# Helix packing on a charged and hydrophobic face of a CheY-like protein

This site on a CheY-like chemotaxis protein from Sphingobium posed a problem of mixed chemistry. Leucines, valines and prolines lay beside glutamates and arginines, so a binder had to cover nonpolar surface while accommodating charged groups that prefer water. All structures and binding effects described here were computed, not measured.

Target sequence: MNLATQGGNAAEVLVIDDVEEIVEELLGLLDLLDIPAAGAHSLDQAMRILHGNPTIRVIACDVRLKRESGLEIIDLVHADSGLAGRDLRYIFMTGDSMQSDAIRAHPVLAKPVQPRELVRLLKAMLGREDEA

Starting design, a 75-residue minibinder: MLFILRVYEGGKLSIEAVEKLLNDVLDDYKRYYDIYVNDKSLSEEEREKVLERLEVLIFRYNAYVFLIEEMKKKQ

Predicted structure:
Amino acid sequence: MNLATQGGNAAEVLVIDDVEEIVEELLGLLDLLDIPAAGAHSLDQAMRILHGNPTIRVIACDVRLKRESGLEIIDLVHADSGLAGRDLRYIFMTGDSMQSDAIRAHPVLAKPVQPRELVRLLKAMLGREDEA
Amino acid sequence: MLFILRVYEGGKLSIEAVEKLLNDVLDDYKRYYDIYVNDKSLSEEEREKVLERLEVLIFRYNAYVFLIEEMKKKQ
């Protein structure tokens, strides 16, 4: 089931990072900003959450997960018959400056991630650009 | 583990409360940074855990600074 529940609001964002405390901090920040989100610590968890939360439209994913690359989420979604038709958008977060070529099609945020930039991108992708 | 700011959800957070949390984060960051740089007895596993802690503390710092800025916009 979901790692975090946003009360009665359906999740619009999925946060993927193997560091549990980072996920918790980000979910708390997004909740305070009225951006309902769910969190996952692995790609397996992320896939289950995507299936359980059809309202998710944006995935914010750390590139380096414990024993796997977060970039694999793109292929996993495309290969999953239940998810392949969904219009999902991706933001990747990386500490490696050499990652830009591997993920050119998607926004990338360098670590340490600036919450202002992440929130700006999330709002743009969710159609909330006018909210200050 | 609960996001610490949710402990205040029964009442509105003040800028001063967030600033106090930010100072605590800075103190913790300085301590763990000193450990990472100067403690030559750390195993590789222990070094990775300290780095992870520093990552968390950096994220908290940036999140709390951003939250303070957002709170000031709503005055």
């Amino acid at each position: 089931m979901n790692l975090a529940t946003q009360g009665g609001n359906a999740a619009e964002v999925l946060v993927i990072d193997d560091v549990e405390e980072i996920v918790e901090e980000l979910l708390g920040l997004l909740d305070l900003l009225d951006i309902p989100a769910a969190g996952a610590h692995s790609l397996d968890q992320a896939m289950r959450i995507l299936h359980g939360n059809p309202t998710i439209r944006v995935i914010a994913c750390d590139v380096r997960l414990k024993r796997e690359s977060g970039l694999e989420i793109i292929d996993l979604v495309h290969a999953d018959s239940g998810l392949a038709g969904r219009d999902l958008r991706y933001i990747f977060m990386t500490g490696d400056s050499m990652q830009s070529d591997a993920i050119r099609a998607h926004p990338v945020l360098a670590k340490p991630v600036q919450p202002r930039e992440l929130v700006r991108l999330l709002k743009a992708m969710l159609g909330r650009e006018d909210e200050a | 583990m609960l996001f610490i700011l949710r402990v205040y959800e029964g009442g509105k957070l003040s800028i001063e409360a967030v600033e106090k949390l930010l100072n605590d984060v800075l103190d913790d960051y300085k301590r763990y940074y000193d450990i990472y740089v100067n403690d030559k007895s750390l195993s590789e596993e222990e070094r990775e855990k300290v780095l992870e802690r520093l990552e968390v503390l950096i994220f908290r710092y940036n999140a709390y600074v951003f939250l303070i800025e957002e709170m000031k916009k709503k005055q």

The binder met the site mainly through its third helix. Each design introduced substitutions into the running best, initially this starting sequence.

## The target's acidic edge and adjoining loop

With E52→A and V56→A, binding to the target probably deteriorated. A52 still touched target V19, but A56 kept only target E21, whereas valine had also reached I22. Binder R60 lost its salt bridge to target E21 as well. Thinner packing was a plausible cause, though neither substitution was tested alone.

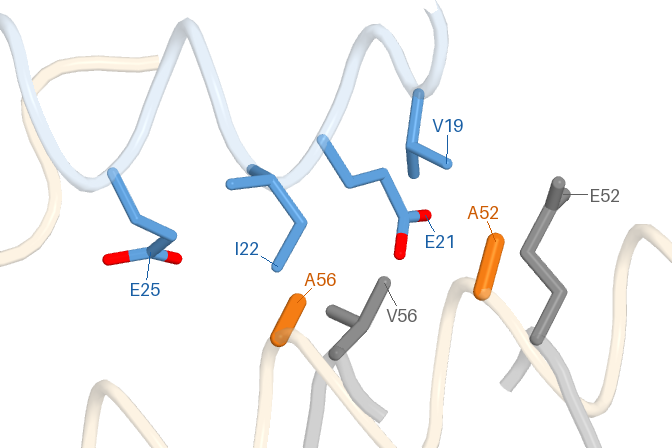
V56→A and E52→A near target V19, E21, I22 and E25, with old side chains gray, new ones orange and target residues blue. These views use one predicted model apiece and draw its polar contacts as dashes; a bond that most other predictions lack is treated as absent in the text.

The prediction for M1→K with V56→N was unchanged binding relative to the running best. The binder's first residue lost its backbone hydrogen bond to target E24, while N56 kept contact with target I22 and let go of E21. R60 again lost its bridge to target E21, suggesting that this loss alone had not explained the alanine result.

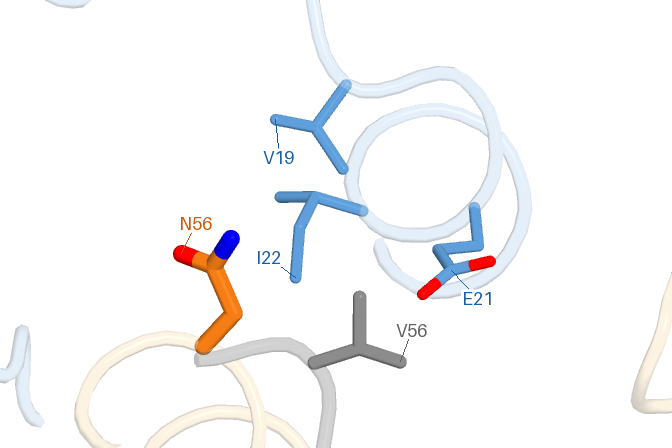
V56→N beside target V19, E21 and I22.

The model indicated essentially unaltered binding for E52→L. Leucine rested against target V19, as glutamate had. Elsewhere, binder Y64 gained a hydrogen bond to target E25 and binder L67 reached target L29, but the more hydrophobic design showed no net advantage.

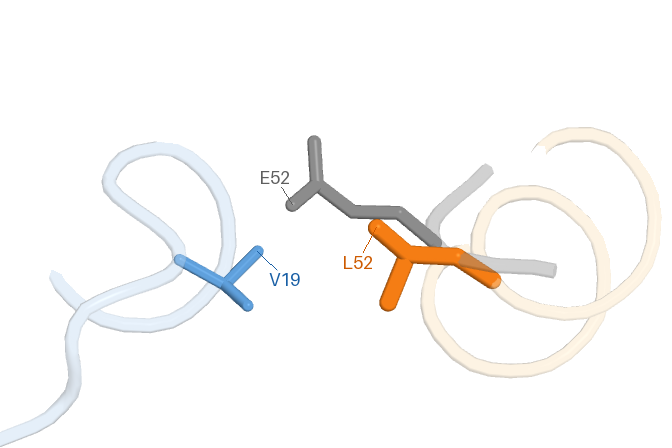
E52→L next to target V19.

F3→W with E69→Y seemed neutral for predicted binding. F3, in the first helix, had only grazed the target; tryptophan hydrogen-bonded to target E25 and lay across G28, L29 and L32. Y69 meanwhile replaced a salt bridge to target R116 with packing. The effects may have cancelled, or both may have been small.

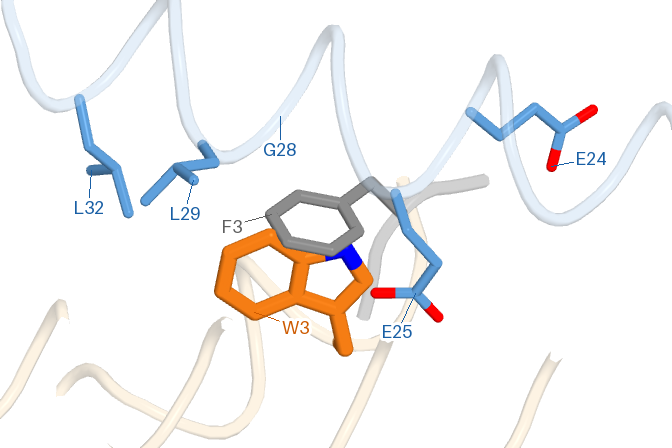
F3→W near target E24, E25, G28, L29 and L32, with the old binder laid onto the new pose.

Given E52→L and R60→Y, the design was expected to roughly equal the running best. L52 stayed on target V19. Tyrosine gave up arginine's salt bridges to target E21 and E25 but packed against E25, to which binder I4 and Y64 also formed hydrogen bonds. Neutral partners apparently served this acidic edge about as well.

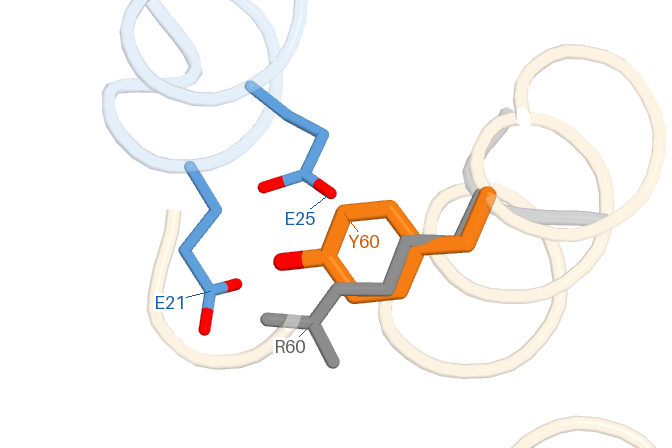
R60→Y facing target E21 and E25.

## The target's leucine patch and proline rim

With F66→I and E70→M, binding probably weakened. F66 had spanned target L29, L33, P115, R116 and V119; the smaller, branched isoleucine lost L33 and V119. M70 settled on target L32 and L33, where glutamate had made little contact, but this seemed insufficient to replace the ring's reach.

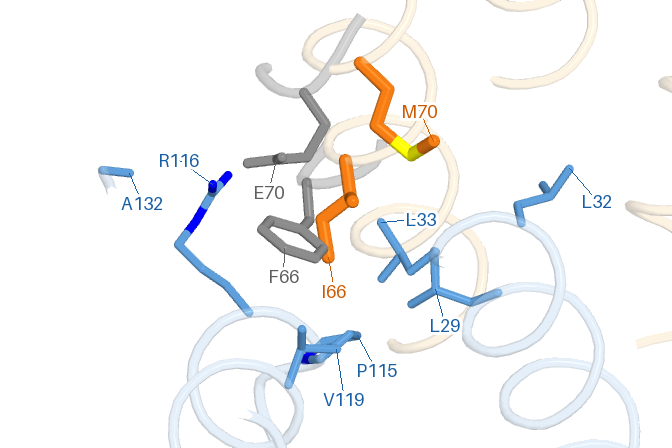
F66→I and E70→M among target L29, L32, L33, P115, R116 and V119.

For E55→T with A63→M, predicted binding stayed level with the running best. T55 removed a negative charge near target D17 and D62, but also a salt bridge to target K111. Alanine at 63 had scarcely met the target, whereas methionine contacted its E25, L26, L29 and P115. Other packing slipped, including binder F66 on target L33, perhaps offsetting the gain.

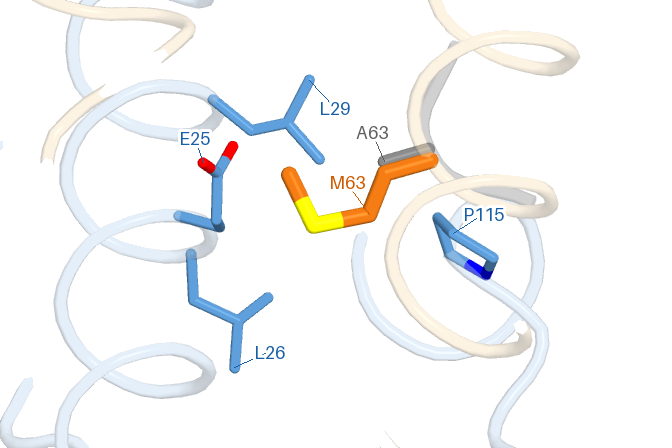
A63→M against target E25, L26, L29 and P115.

The model indicated severely impaired binding for E55→F with F66→S. No reliable bound arrangement emerged, so new contacts could not be read. The pair removed both the bridge to target K111 and the ring on the hydrophobic patch, and their shares of the damage could not be separated.

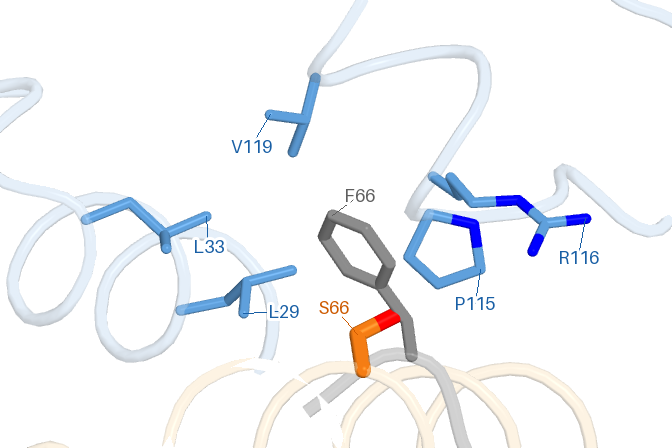
F66→S with target L29, L33, P115, R116 and V119.

F66→N alone seemed to hurt predicted binding greatly. The binder again could not be placed with confidence, and this time position 66 was the only change. A small polar amide was presumably a poor cover for the target's leucines, P115 and V119.

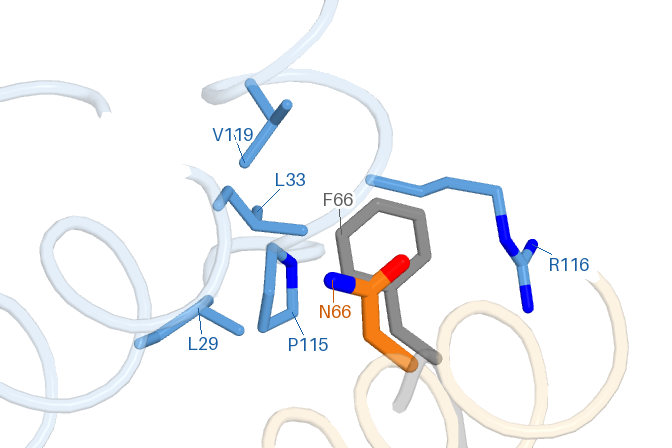
F66→N with target L29, L33, P115, R116 and V119.

Given E69→Q, the design was expected to match the running best. Glutamine turned the salt bridge with target R116 into a hydrogen bond. Together with the tyrosine design, this suggested that a negative charge was optional here.

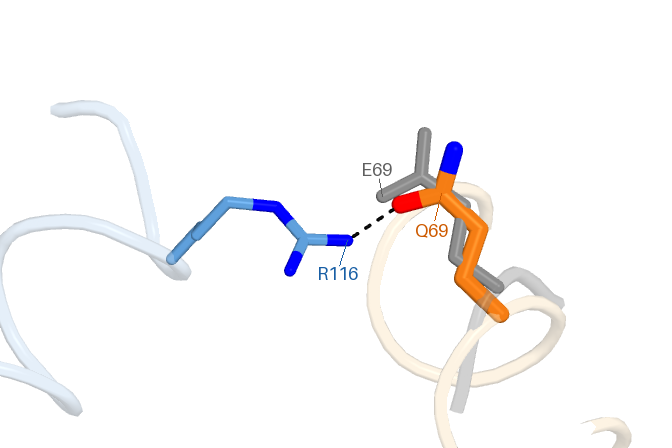
E69→Q beside target R116.

With N62→K and E70→K, binding probably deteriorated sharply. K62 added target Q114 to asparagine's contact with P115. K70 hydrogen-bonded to the backbone of target A132 but sat near the like-charged target K123. Binder F66 lost target L29 and L33, and binder I58 lost target P112. Repulsion may have unsettled the helix's packing, though neither lysine was isolated.

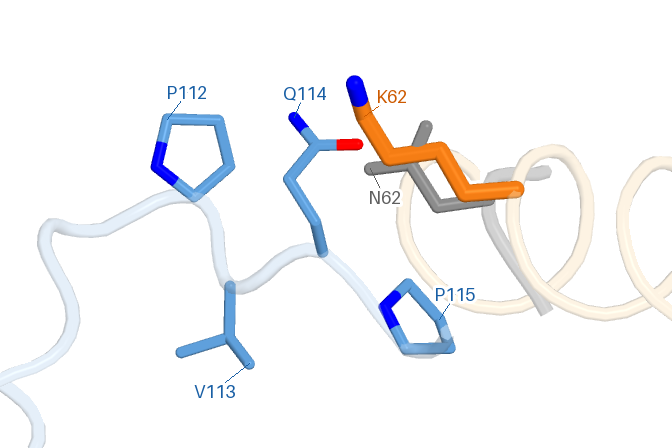
N62→K along target P112, V113, Q114 and P115.

## The binder's third helix and its flanks

For M1→H with A63→L, predicted binding improved relative to the running best. H1 made no lasting contact, giving up the backbone hydrogen bond to target E24. L63 packed against target E25 and L29, which put a hydrophobic side chain where alanine had left room, and binder Y64 hydrogen-bonded to E25.

Leucine was the likelier contributor, but it was not tested alone, and the contacts did not explain why the methionine design had only broken even. Both substitutions were carried forward.

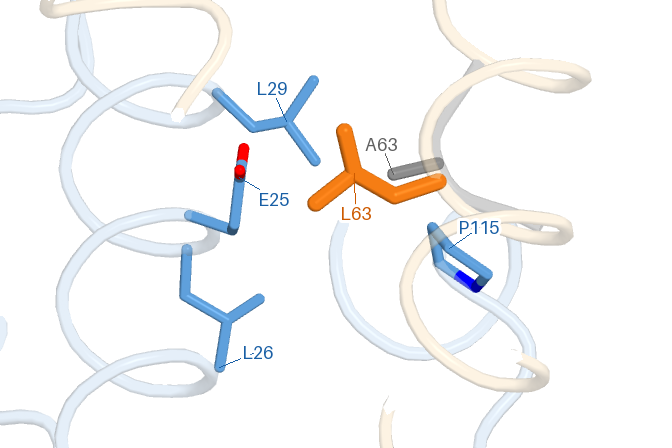
A63→L against target E25, L26, L29 and P115.

The model indicated impaired binding for R60→N with E69→P. N60 retained just a hydrogen bond to target E21, replacing arginine's packing and salt bridge, and P69 lost target R116. Both charges had been replaced before without evident cost, so helix distortion by proline or asparagine's short reach were more plausible explanations.

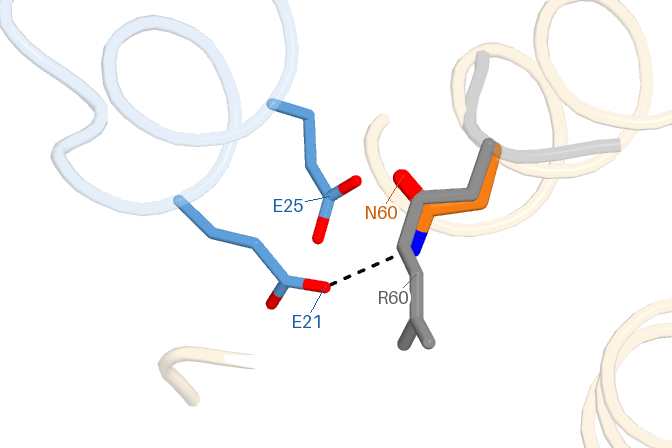
R60→N facing target E21 and E25.

N62→R seemed neutral in the binding prediction. Arginine kept target P115, added Q114 and hydrogen-bonded to the backbone of P112, without net benefit. A positive charge was therefore tolerated at 62, which cast more suspicion on K70 in the earlier lysine pair.

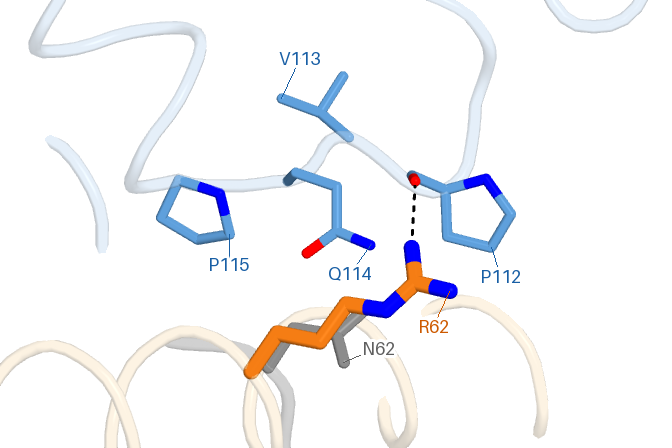
N62→R along target P112, V113, Q114 and P115.

Given L5→F and K74→E, the design was expected to bind about as well as the running best. Phenylalanine lay on target G28, as leucine had, and position 74 had no persistent contact with either charge. Both positions appeared peripheral in this pose.

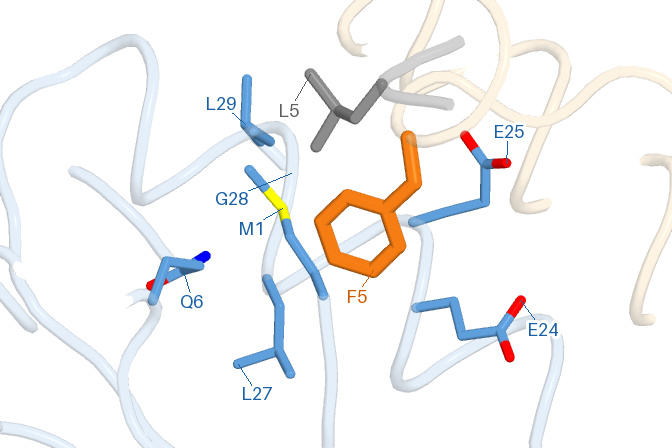
L5→F near target E24, E25, L27, G28 and L29.

With E9→D and F66→W, binding probably worsened. Position 9, in a binder loop, stayed clear of the target. Tryptophan touched the same target residues as phenylalanine: L29, P115, R116 and V119. The contacts did not explain the decline; the larger ring may have fitted less well, though an effect of D9 remained possible.

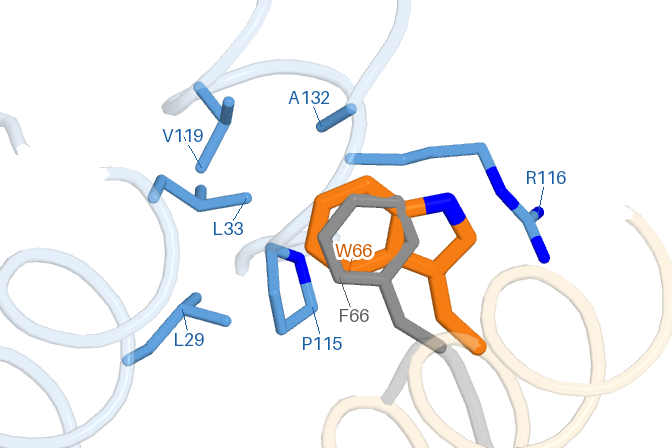
F66→W among target L29, L33, P115, R116 and V119.

For F59→S, predicted binding improved relative to the running best. Phenylalanine had packed on target I22 and L26, while serine only brushed I22, P112 and V113. The binder shifted, bringing its V56 onto target V19, R60 onto I22 and L63 onto L26, while binder L5 and Y8 lost target G28 and L32. Removing the ring may have let the helix seat better, with neighbours taking over its contacts. The substitution was kept.

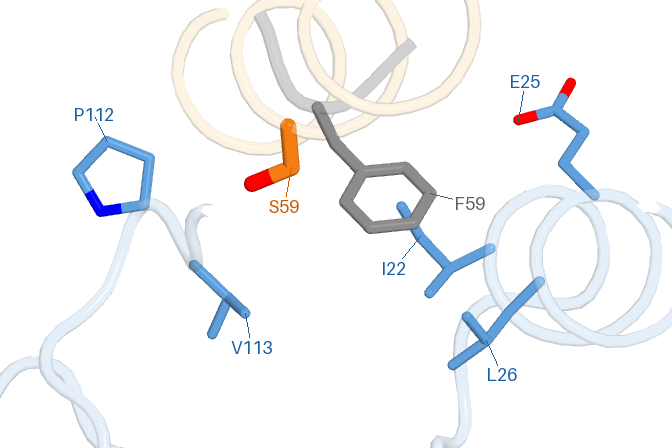
F59→S near target I22, E25, L26, P112 and V113.

## The whole interface

The best design combined M1→H, F59→S and A63→L. It had a confidently modelled interface and was predicted to bind far better than the start.

Final design: HLFILRVYEGGKLSIEAVEKLLNDVLDDYKRYYDIYVNDKSLSEEEREKVLERLEVLISRYNLYVFLIEEMKKKQ

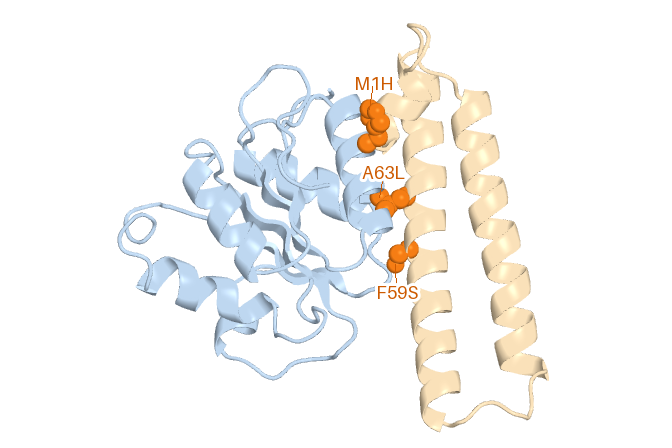
The final complex, with the target pale blue, the binder pale orange and side chains that differ from the start as orange spheres.

The predictions favored a helix anchored by phenylalanine at binder position 66, over target L29, P115, R116 and V119. Every design that replaced it fared worse, especially with small polar residues. They also favored leucine at 63, finally seated on target L26 and P115, alongside a small residue at 59, although serine was tried only with L63 present. Around this core, binder V56 covered target V19 and I22, I58 met P112, and L67 and M71 extended packing onto L32.

The rim accepted more variety. Binder R60 and Y64 engaged target E25, and binder E69 paired with target R116, but tyrosine at 60 and glutamine or tyrosine at 69 were tolerated. Extra bulk at 3, 5 or 62 brought no clear predicted gain. On the weaker evidence of paired substitutions, the predictions argued against alanine at 56, proline at 69 and a positive charge at 70 near target K123.